# A nanobody against a bacterial glutaredoxin domain-containing protein

The surface covered by the nanobody combined an arginine-rich stretch, running from a loop into a helix, with a more hydrophobic patch nearby. It belonged to a bacterial glutaredoxin domain-containing protein. All structures and binding outcomes here were computed, and none is an experimental finding.

Target sequence: MSTEQFPHRIVILPARRCRRSRKIMQYLDERGIPYTRIPLETDEGVAIAQRYNMRASPGILVDGVSHNPFEILDPDRCRVDEEKARALFGPHRGQ

Starting nanobody: DVQLVESGGGLVQPGGSLRLSCAASESSFSYDTYAWYRQGPGEQRELVAVIDIFGSTNYADSVKGRFTISRDNAKNMVYLLMSNLRPEDTAVYYCNREDGEPWGQGTQVTVSS

Modelled complex:
């Protein structure tokens, strides 16, 4: 099994015209948390989504583990839950 | 950007059902996130339902359990099945990408006893 390497431990696979994708990337950007962006409309994005069996947009990888965006979003308001997002994305030391 | 064409609206009694359709001709349809919005008389346009590229859905509280959004990527169609309709569901319904402009003409749904 080949080892996948990304420049950052957090990888976001955003969908076009997707509010959830925008809100999660805004959360990371506002806090200076680095991530790799691989759009779902690209061949690479599709391949990763299939490999990890992603079921909702955006796709989220943290340390090679796939997470559903609703783990950290309040679906009623499309709002990032700060406590859950901090738990998932955590501070990254030395990287 | 390609305009989306809504259809399927009409006059219906409370408790009734309607299925709205949204046709798109854009070849990138399968990669976009689509939504239904509505605008009632004197109201602002509000988000009703969302469906992403994987078919994962999300609904406004006011319609949860009564409305179902779906998509058919082979036909470039988005649907809204509305059940147990109420007078407050009366509105012009619009289909669009979740963050999209421009808006089409919409389709009128009127729920009247």
């Amino acid at each position: 099994m080949s080892t996948e390497q990304f420049p950052h431990r957090i990888v976001i696979l955003p969908a076009r015209r997707c509010r959830r994708s925008r809100k999660i990337m805004q959360y990371l950007d506002e806090r200076g948390i680095p991530y790799t962006r691989i759009p779902l409309e690209t061949d690479e994005g599709v391949a990763i989504a299939q490999r990890y069996n992603m079921r909702a947009s955006p796709g989220i990888l943290v340390d090679g583990v796939s997470h559903n965006p609703f783990e950290i979003l309040d679906p009623d308001r499309c709002r990032v839950d700060e406590e859950k997002a901090r738990a998932l994305f955590g501070p990254h030391r030395g990287q | 950007d390609v305009q989306l064409v809504e259809s399927g609206g009409g006059l219906v009694q409370p408790g009734g059902s309607l299925r709205l359709s949204c046709a798109a001709s854009e070849s990138s349809f399968s990669y976009d996130t689509y939504a239904w919005y509505r605008q009632g008389p004197g109201e602002q346009r509000e988000l009703v339902a969302v469906i992403d590229i994987f078919g994962s859905t999300n609904y406004a509280d006011s319609v949860k359990g009564r409305f179902t959004i779906s998509r058919d990527n082979a036909k470039n169609m988005v649907y809204l099945l509305m059940s147990n309709l109420r007078p407050e569901d009366t509105a012009v319904y619009y289909c669009n990408r979740e963050d999209g402009e421009p808006w089409g003409q919409g389709t009128q749904v009127t729920v009247s006893s």

Numbering is sequential along each chain, without antibody conventions. Every mutation was in the nanobody, and each variant was compared with the template, the best design up to that point.

## Serine 28 to aspartate

Mutating serine 28 to aspartate in CDR1 gave a variant that ranked far higher. Serine had only grazed the target's Arg16, whereas aspartate formed a salt bridge with it. That charge pairing probably outweighed the loss of another, between framework Asp1 and the target's Arg17. This became the template.

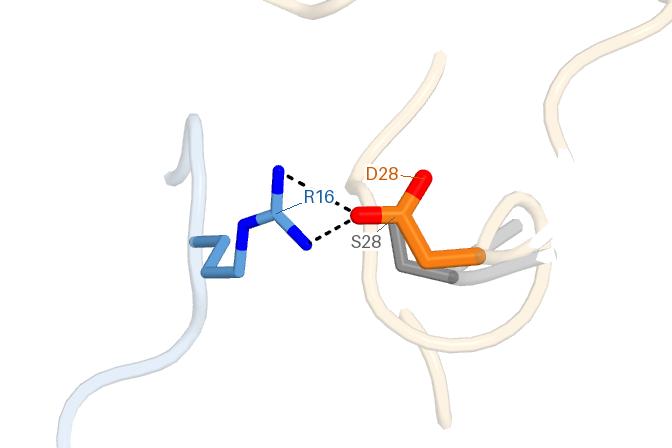
Serine 28 to aspartate beside Arg16, with the old side chain gray, the new one orange and the target's residues blue. Only one of the repeated predictions is pictured each time, with dashes for its possible hydrogen bonds; some don't hold up in repeat predictions, and the text doesn't count them.

## Serine 56 to tyrosine

With serine 56 changed to tyrosine in CDR2, the design ranked lower. Tyrosine kept serine's contact with the target's Ala56 and also reached its Phe70. The added aromatic packing did not explain the drop, and the template stayed unchanged.

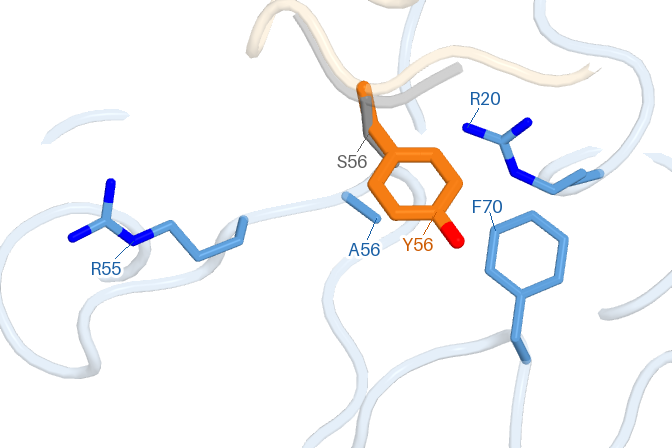
Serine 56 to tyrosine, with the target's Arg20, Arg55, Ala56 and Phe70.

## Aspartate 32 to tryptophan, phenylalanine 54 to isoleucine, glutamate 101 to glutamine

Together, aspartate 32 to tryptophan, phenylalanine 54 to isoleucine and glutamate 101 to glutamine ranked far lower, with no reliable binding mode predicted. In CDR1, Asp32 had paired with the target's Arg16. In CDR2, Phe54 had lain against the target's Leu40, Ala49 and Met54 through Ser57, while CDR3's Glu101 had no stable contact. Losing the charge pair or the ring could have been responsible.

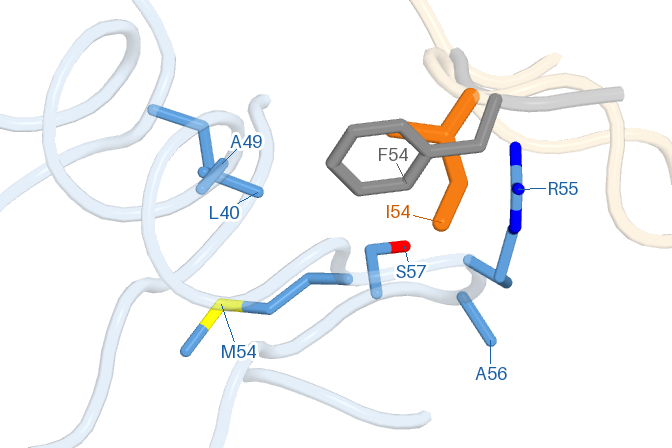
Phenylalanine 54 to isoleucine, overlaid on the earlier pose, with the target's Leu40, Ala49 and Met54 through Ser57.

## Threonine 57 to glycine, glycine 100 to threonine

The variant carrying threonine 57 to glycine and glycine 100 to threonine ranked far lower and could not be placed confidently. Thr57 in CDR2 had made no consistent contact, and Gly100 in CDR3 only brushed the target's Arg17. Contacts explained little, though moving glycines can alter loop shape.

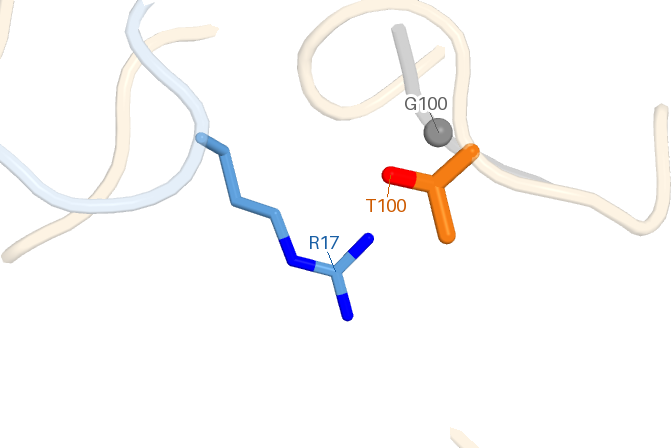
Glycine 100 to threonine, overlaid on the earlier pose, beside the target's Arg17.

## Aspartate 32 to asparagine

On its own, aspartate 32 to asparagine ranked far lower, leaving the pose uncertain. Asparagine has much the same shape but no charge, so this template seemed to depend on the salt bridge to the target's Arg16.

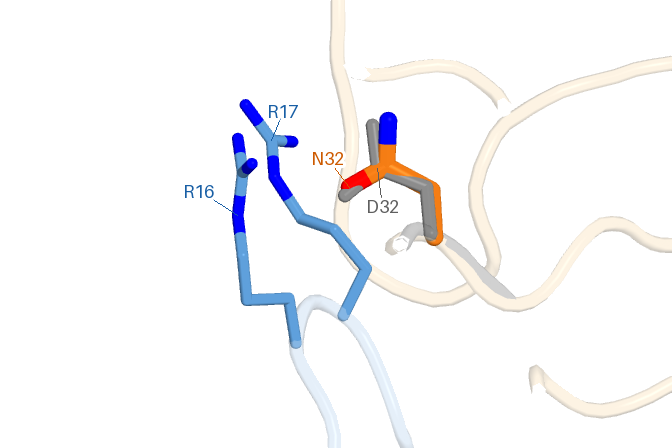
Aspartate 32 to asparagine, overlaid on the earlier pose, with the target's Arg16 and Arg17.

## Arginine 97 to glutamine

Changing arginine 97 to glutamine in CDR3 produced a far lower ranking and no dependable pose. Arg97 had rested against the target's Arg17 despite their like charges. Arginines can stack, so that packing, or a role in shaping CDR3, may have mattered more than the repulsion.

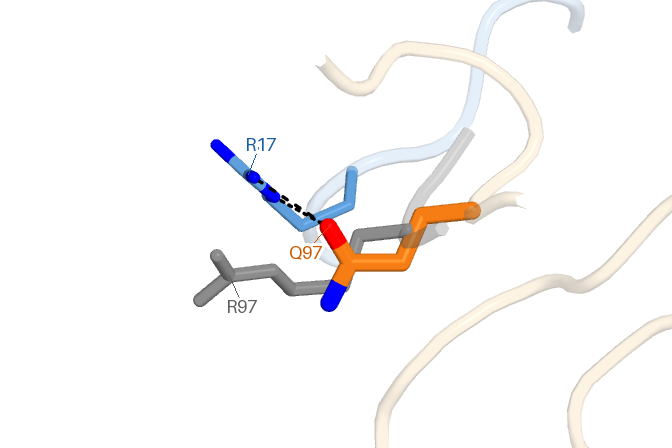
Arginine 97 to glutamine beside the target's Arg17.

## Threonine 33 to glutamate

Threonine 33 to glutamate, in CDR1, ranked far lower, and the model could not settle on a complex. Thr33 had hydrogen-bonded to the backbone of the target's Arg16, partly through its own backbone, and touched its Cys18. A longer side chain probably did not fit so close to the target's main chain.

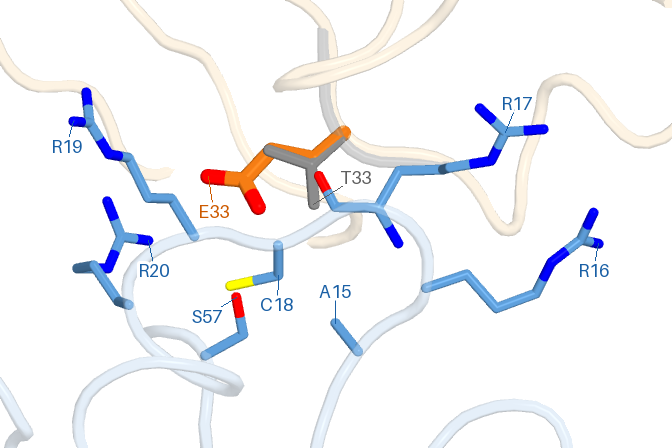
Threonine 33 to glutamate, overlaid on the earlier pose, with the target's Ala15 through Arg20 and Ser57.

## Aspartate 32 to tyrosine, serine 56 to tyrosine

Pairing aspartate 32 to tyrosine with serine 56 to tyrosine ranked far lower, without a trustworthy pose. Asp32 had bridged to the target's Arg16, and Ser56 had touched its Ala56. Removing the charge at 32 again looked costly, although Tyr56 had also been unfavorable alone.

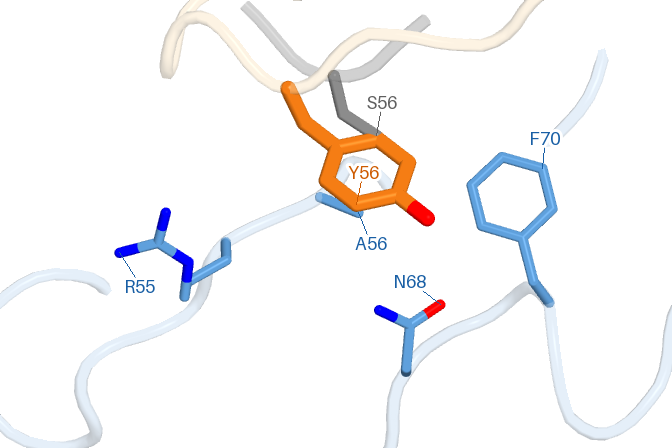
Serine 56 to tyrosine, with the target's Arg55, Ala56, Asn68 and Phe70.

## Tyrosine 31 to methionine, arginine 97 to serine

A far lower ranking followed tyrosine 31 to methionine, in CDR1, combined with arginine 97 to serine. Like their predecessors, Met31 touched the target's Glu41 and Ser97 its Arg17. The like-charge pairing was gone, but so was the contact between the nanobody's Asp99 and the target's Arg19. Smaller side chains may have packed less well, though their separate effects were unresolved.

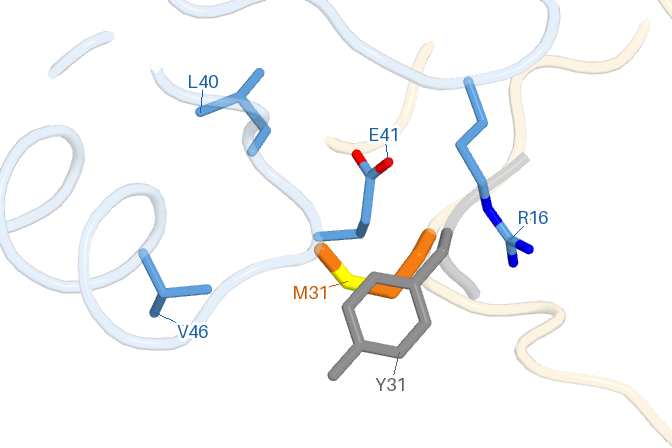
Tyrosine 31 to methionine, with the target's Arg16, Leu40, Glu41 and Val46.

## Serine 56 to tyrosine, asparagine 58 to leucine, aspartate 99 to tryptophan

The combination of serine 56 to tyrosine, asparagine 58 to leucine and aspartate 99 to tryptophan ranked higher. In CDR2, Tyr56 added the target's Phe70 to its Ala56 contact, and Leu58 gave that ring a more hydrophobic neighbor than asparagine. In CDR3, Asp99 had touched the target's Arg19 and paired with its Arg22. Tryptophan gave up the salt bridge but lay against both, and against Arg17, to which its backbone hydrogen-bonded.

Elsewhere, Asp28 gained packing against the target's Arg16, and framework Lys64 lost its salt bridge to the target's Asp76. Broader packing plausibly helped, but no mutation could be credited alone. All three entered the template.

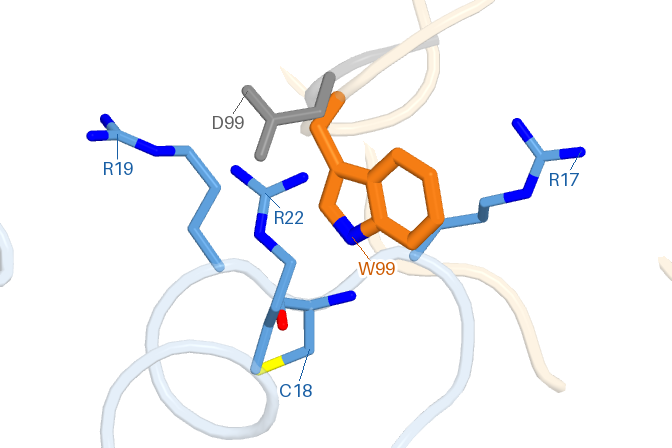
Aspartate 99 to tryptophan, with the target's Arg17, Cys18, Arg19 and Arg22.

## Aspartate 32 to asparagine, tryptophan 99 to glutamate

Introducing aspartate 32 to asparagine with tryptophan 99 to glutamate ranked higher. Asn32 lost the salt bridge and merely skimmed the target's Arg16 and Arg17. Glu99 kept tryptophan's contacts, added a hydrogen bond between its backbone and that of the target's Arg17, and formed salt bridges with the target's Arg19 and Arg22. This stronger-looking CDR3 anchor may have made the charge at 32 dispensable. Both mutations were carried forward.

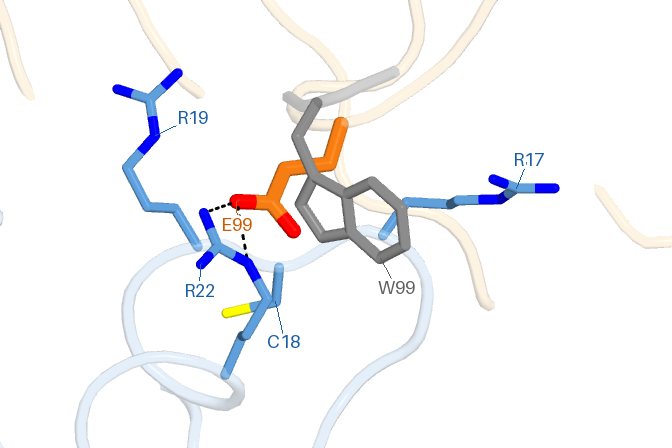
Tryptophan 99 to glutamate, with the target's Arg17, Cys18, Arg19 and Arg22.

## Tyrosine 59 to arginine, glycine 100 to glutamate

With tyrosine 59 to arginine and glycine 100 to glutamate, the variant ranked far lower and had no convincing placement. Tyr59 in CDR2 had lacked a lasting contact, and Gly100 had scarcely met the target's Arg17. Both variants replacing Gly100 fared poorly, hinting at a backbone requirement, but neither isolated it.

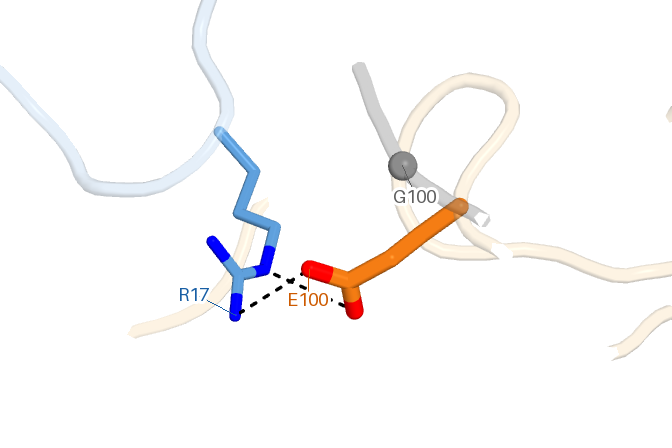
Glycine 100 to glutamate beside the target's Arg17.

## Leucine 58 to glycine, glutamate 98 to lysine

Leucine 58 to glycine plus glutamate 98 to lysine ranked far lower, with the complex poorly defined. Leu58 had packed against the target's Arg20 and Phe70, while Glu98 in CDR3 had touched its Arg19 and hydrogen-bonded to that residue's backbone. Stripping the leucine side chain and putting positive charge among arginines could each have hurt.

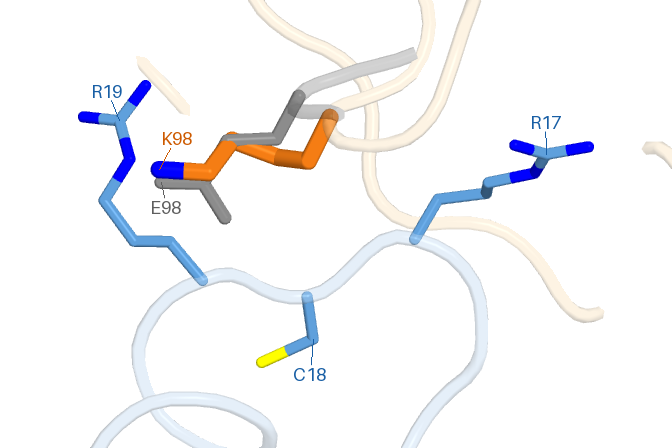
Glutamate 98 to lysine, overlaid on the earlier pose, with the target's Arg17, Cys18 and Arg19.

## Threonine 33 to lysine

Mutating threonine 33 to lysine ranked far lower and yielded no secure pose. Long side chains of either charge had now done badly here, suggesting that threonine's compact fit against the target's Cys18 and Arg16 backbone was what counted.

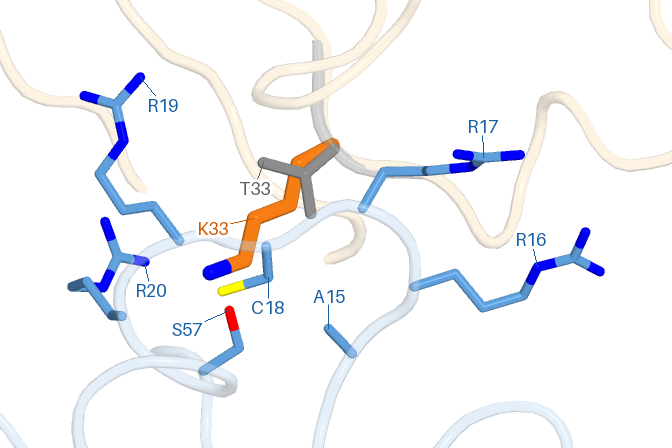
Threonine 33 to lysine, overlaid on the earlier pose, with the target's Ala15 through Arg20 and Ser57.

## Tyrosine 31 to aspartate, tyrosine 59 to tryptophan, glutamate 99 to tryptophan

The variant with tyrosine 31 to aspartate, tyrosine 59 to tryptophan and glutamate 99 to tryptophan ranked far lower. Asp31 still touched the target's Glu41, now acid against acid, and position 59 remained without steady contact. Trp99 retained the packing but lost the salt bridges to the target's Arg19 and Arg22 and the main-chain pairing with its Arg17. Poorer charge matching at either site was a plausible cause.

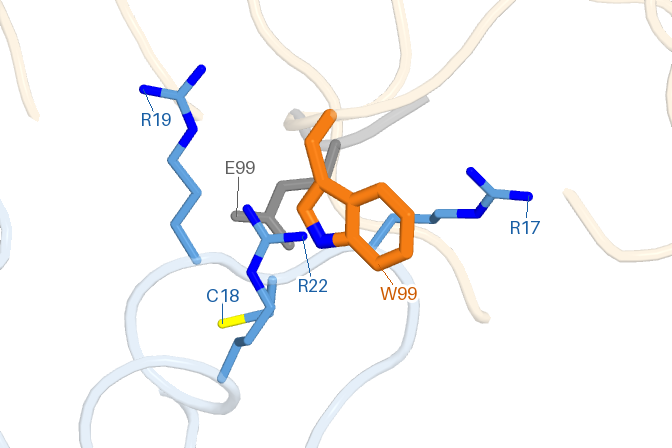
Glutamate 99 to tryptophan, with the target's Arg17, Cys18, Arg19 and Arg22.

## Asparagine 32 to aspartate, phenylalanine 54 to isoleucine

Combining asparagine 32 to aspartate with phenylalanine 54 to isoleucine ranked far lower. Asp32 regained its salt bridge to the target's Arg16 and packed against its Arg17, but Ile54 kept only the target's Leu40 from phenylalanine's broad footprint. Tyr31, Ile53 and Tyr56 picked up contacts with the target's Arg16, Glu41 and Arg55, respectively, while Leu58 left its Arg20. The missing ring was the likelier cause, since Asp32 had suited earlier templates.

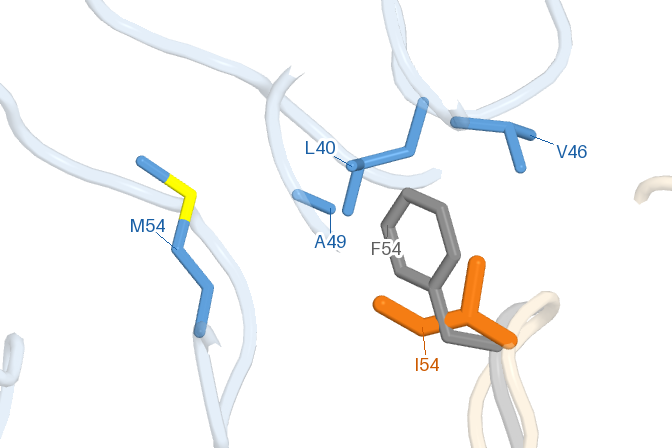
Phenylalanine 54 to isoleucine, with the old binder overlaid on the new pose, near the target's Leu40, Val46, Ala49 and Met54.

## What the predictions favor

The best design came from aspartate 32 to asparagine with tryptophan 99 to glutamate. It differed from the start at Asp28, Asn32, Tyr56, Leu58 and Glu99, ranked far higher, and had a confidently predicted interface.

Its sequence: DVQLVESGGGLVQPGGSLRLSCAASESDFSYNTYAWYRQGPGEQRELVAVIDIFGYTLYADSVKGRFTISRDNAKNMVYLLMSNLRPEDTAVYYCNREEGEPWGQGTQVTVSS

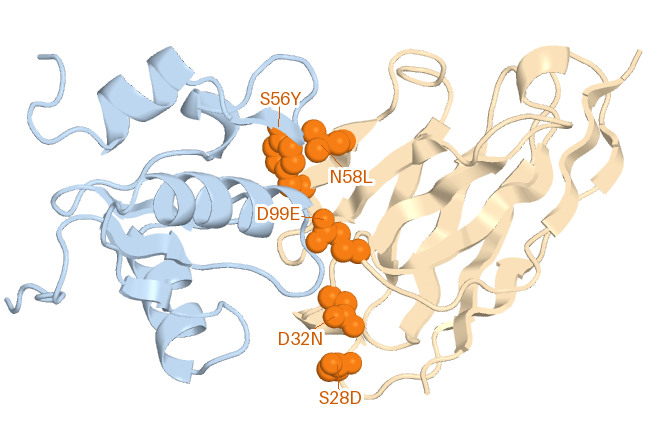
The whole complex, with the target pale blue, the nanobody pale orange and side chains differing from the start as orange spheres.

The predictions favored well-placed acids against the target's arginines: Asp28 at Arg16, Glu99 at Arg19 and Arg22, and the unmutated Asp52 at Arg20. They also favored compact Thr33 and Glu98 hydrogen-bonding to the target's backbone, and an aromatic ring at 54 across the patch around the target's Leu40 and Met54. Tyr56 and Leu58 covered the target's Phe70, but were favorable only as part of a combination.

The changes to avoid were long side chains at 33, replacing Arg97 merely to relieve repulsion, and neutralizing Asp32 without compensation elsewhere. With less certainty, because they were tested only in combinations, the predictions also argued against losing Tyr31, Phe54 or Gly100, or placing a positive charge at 98.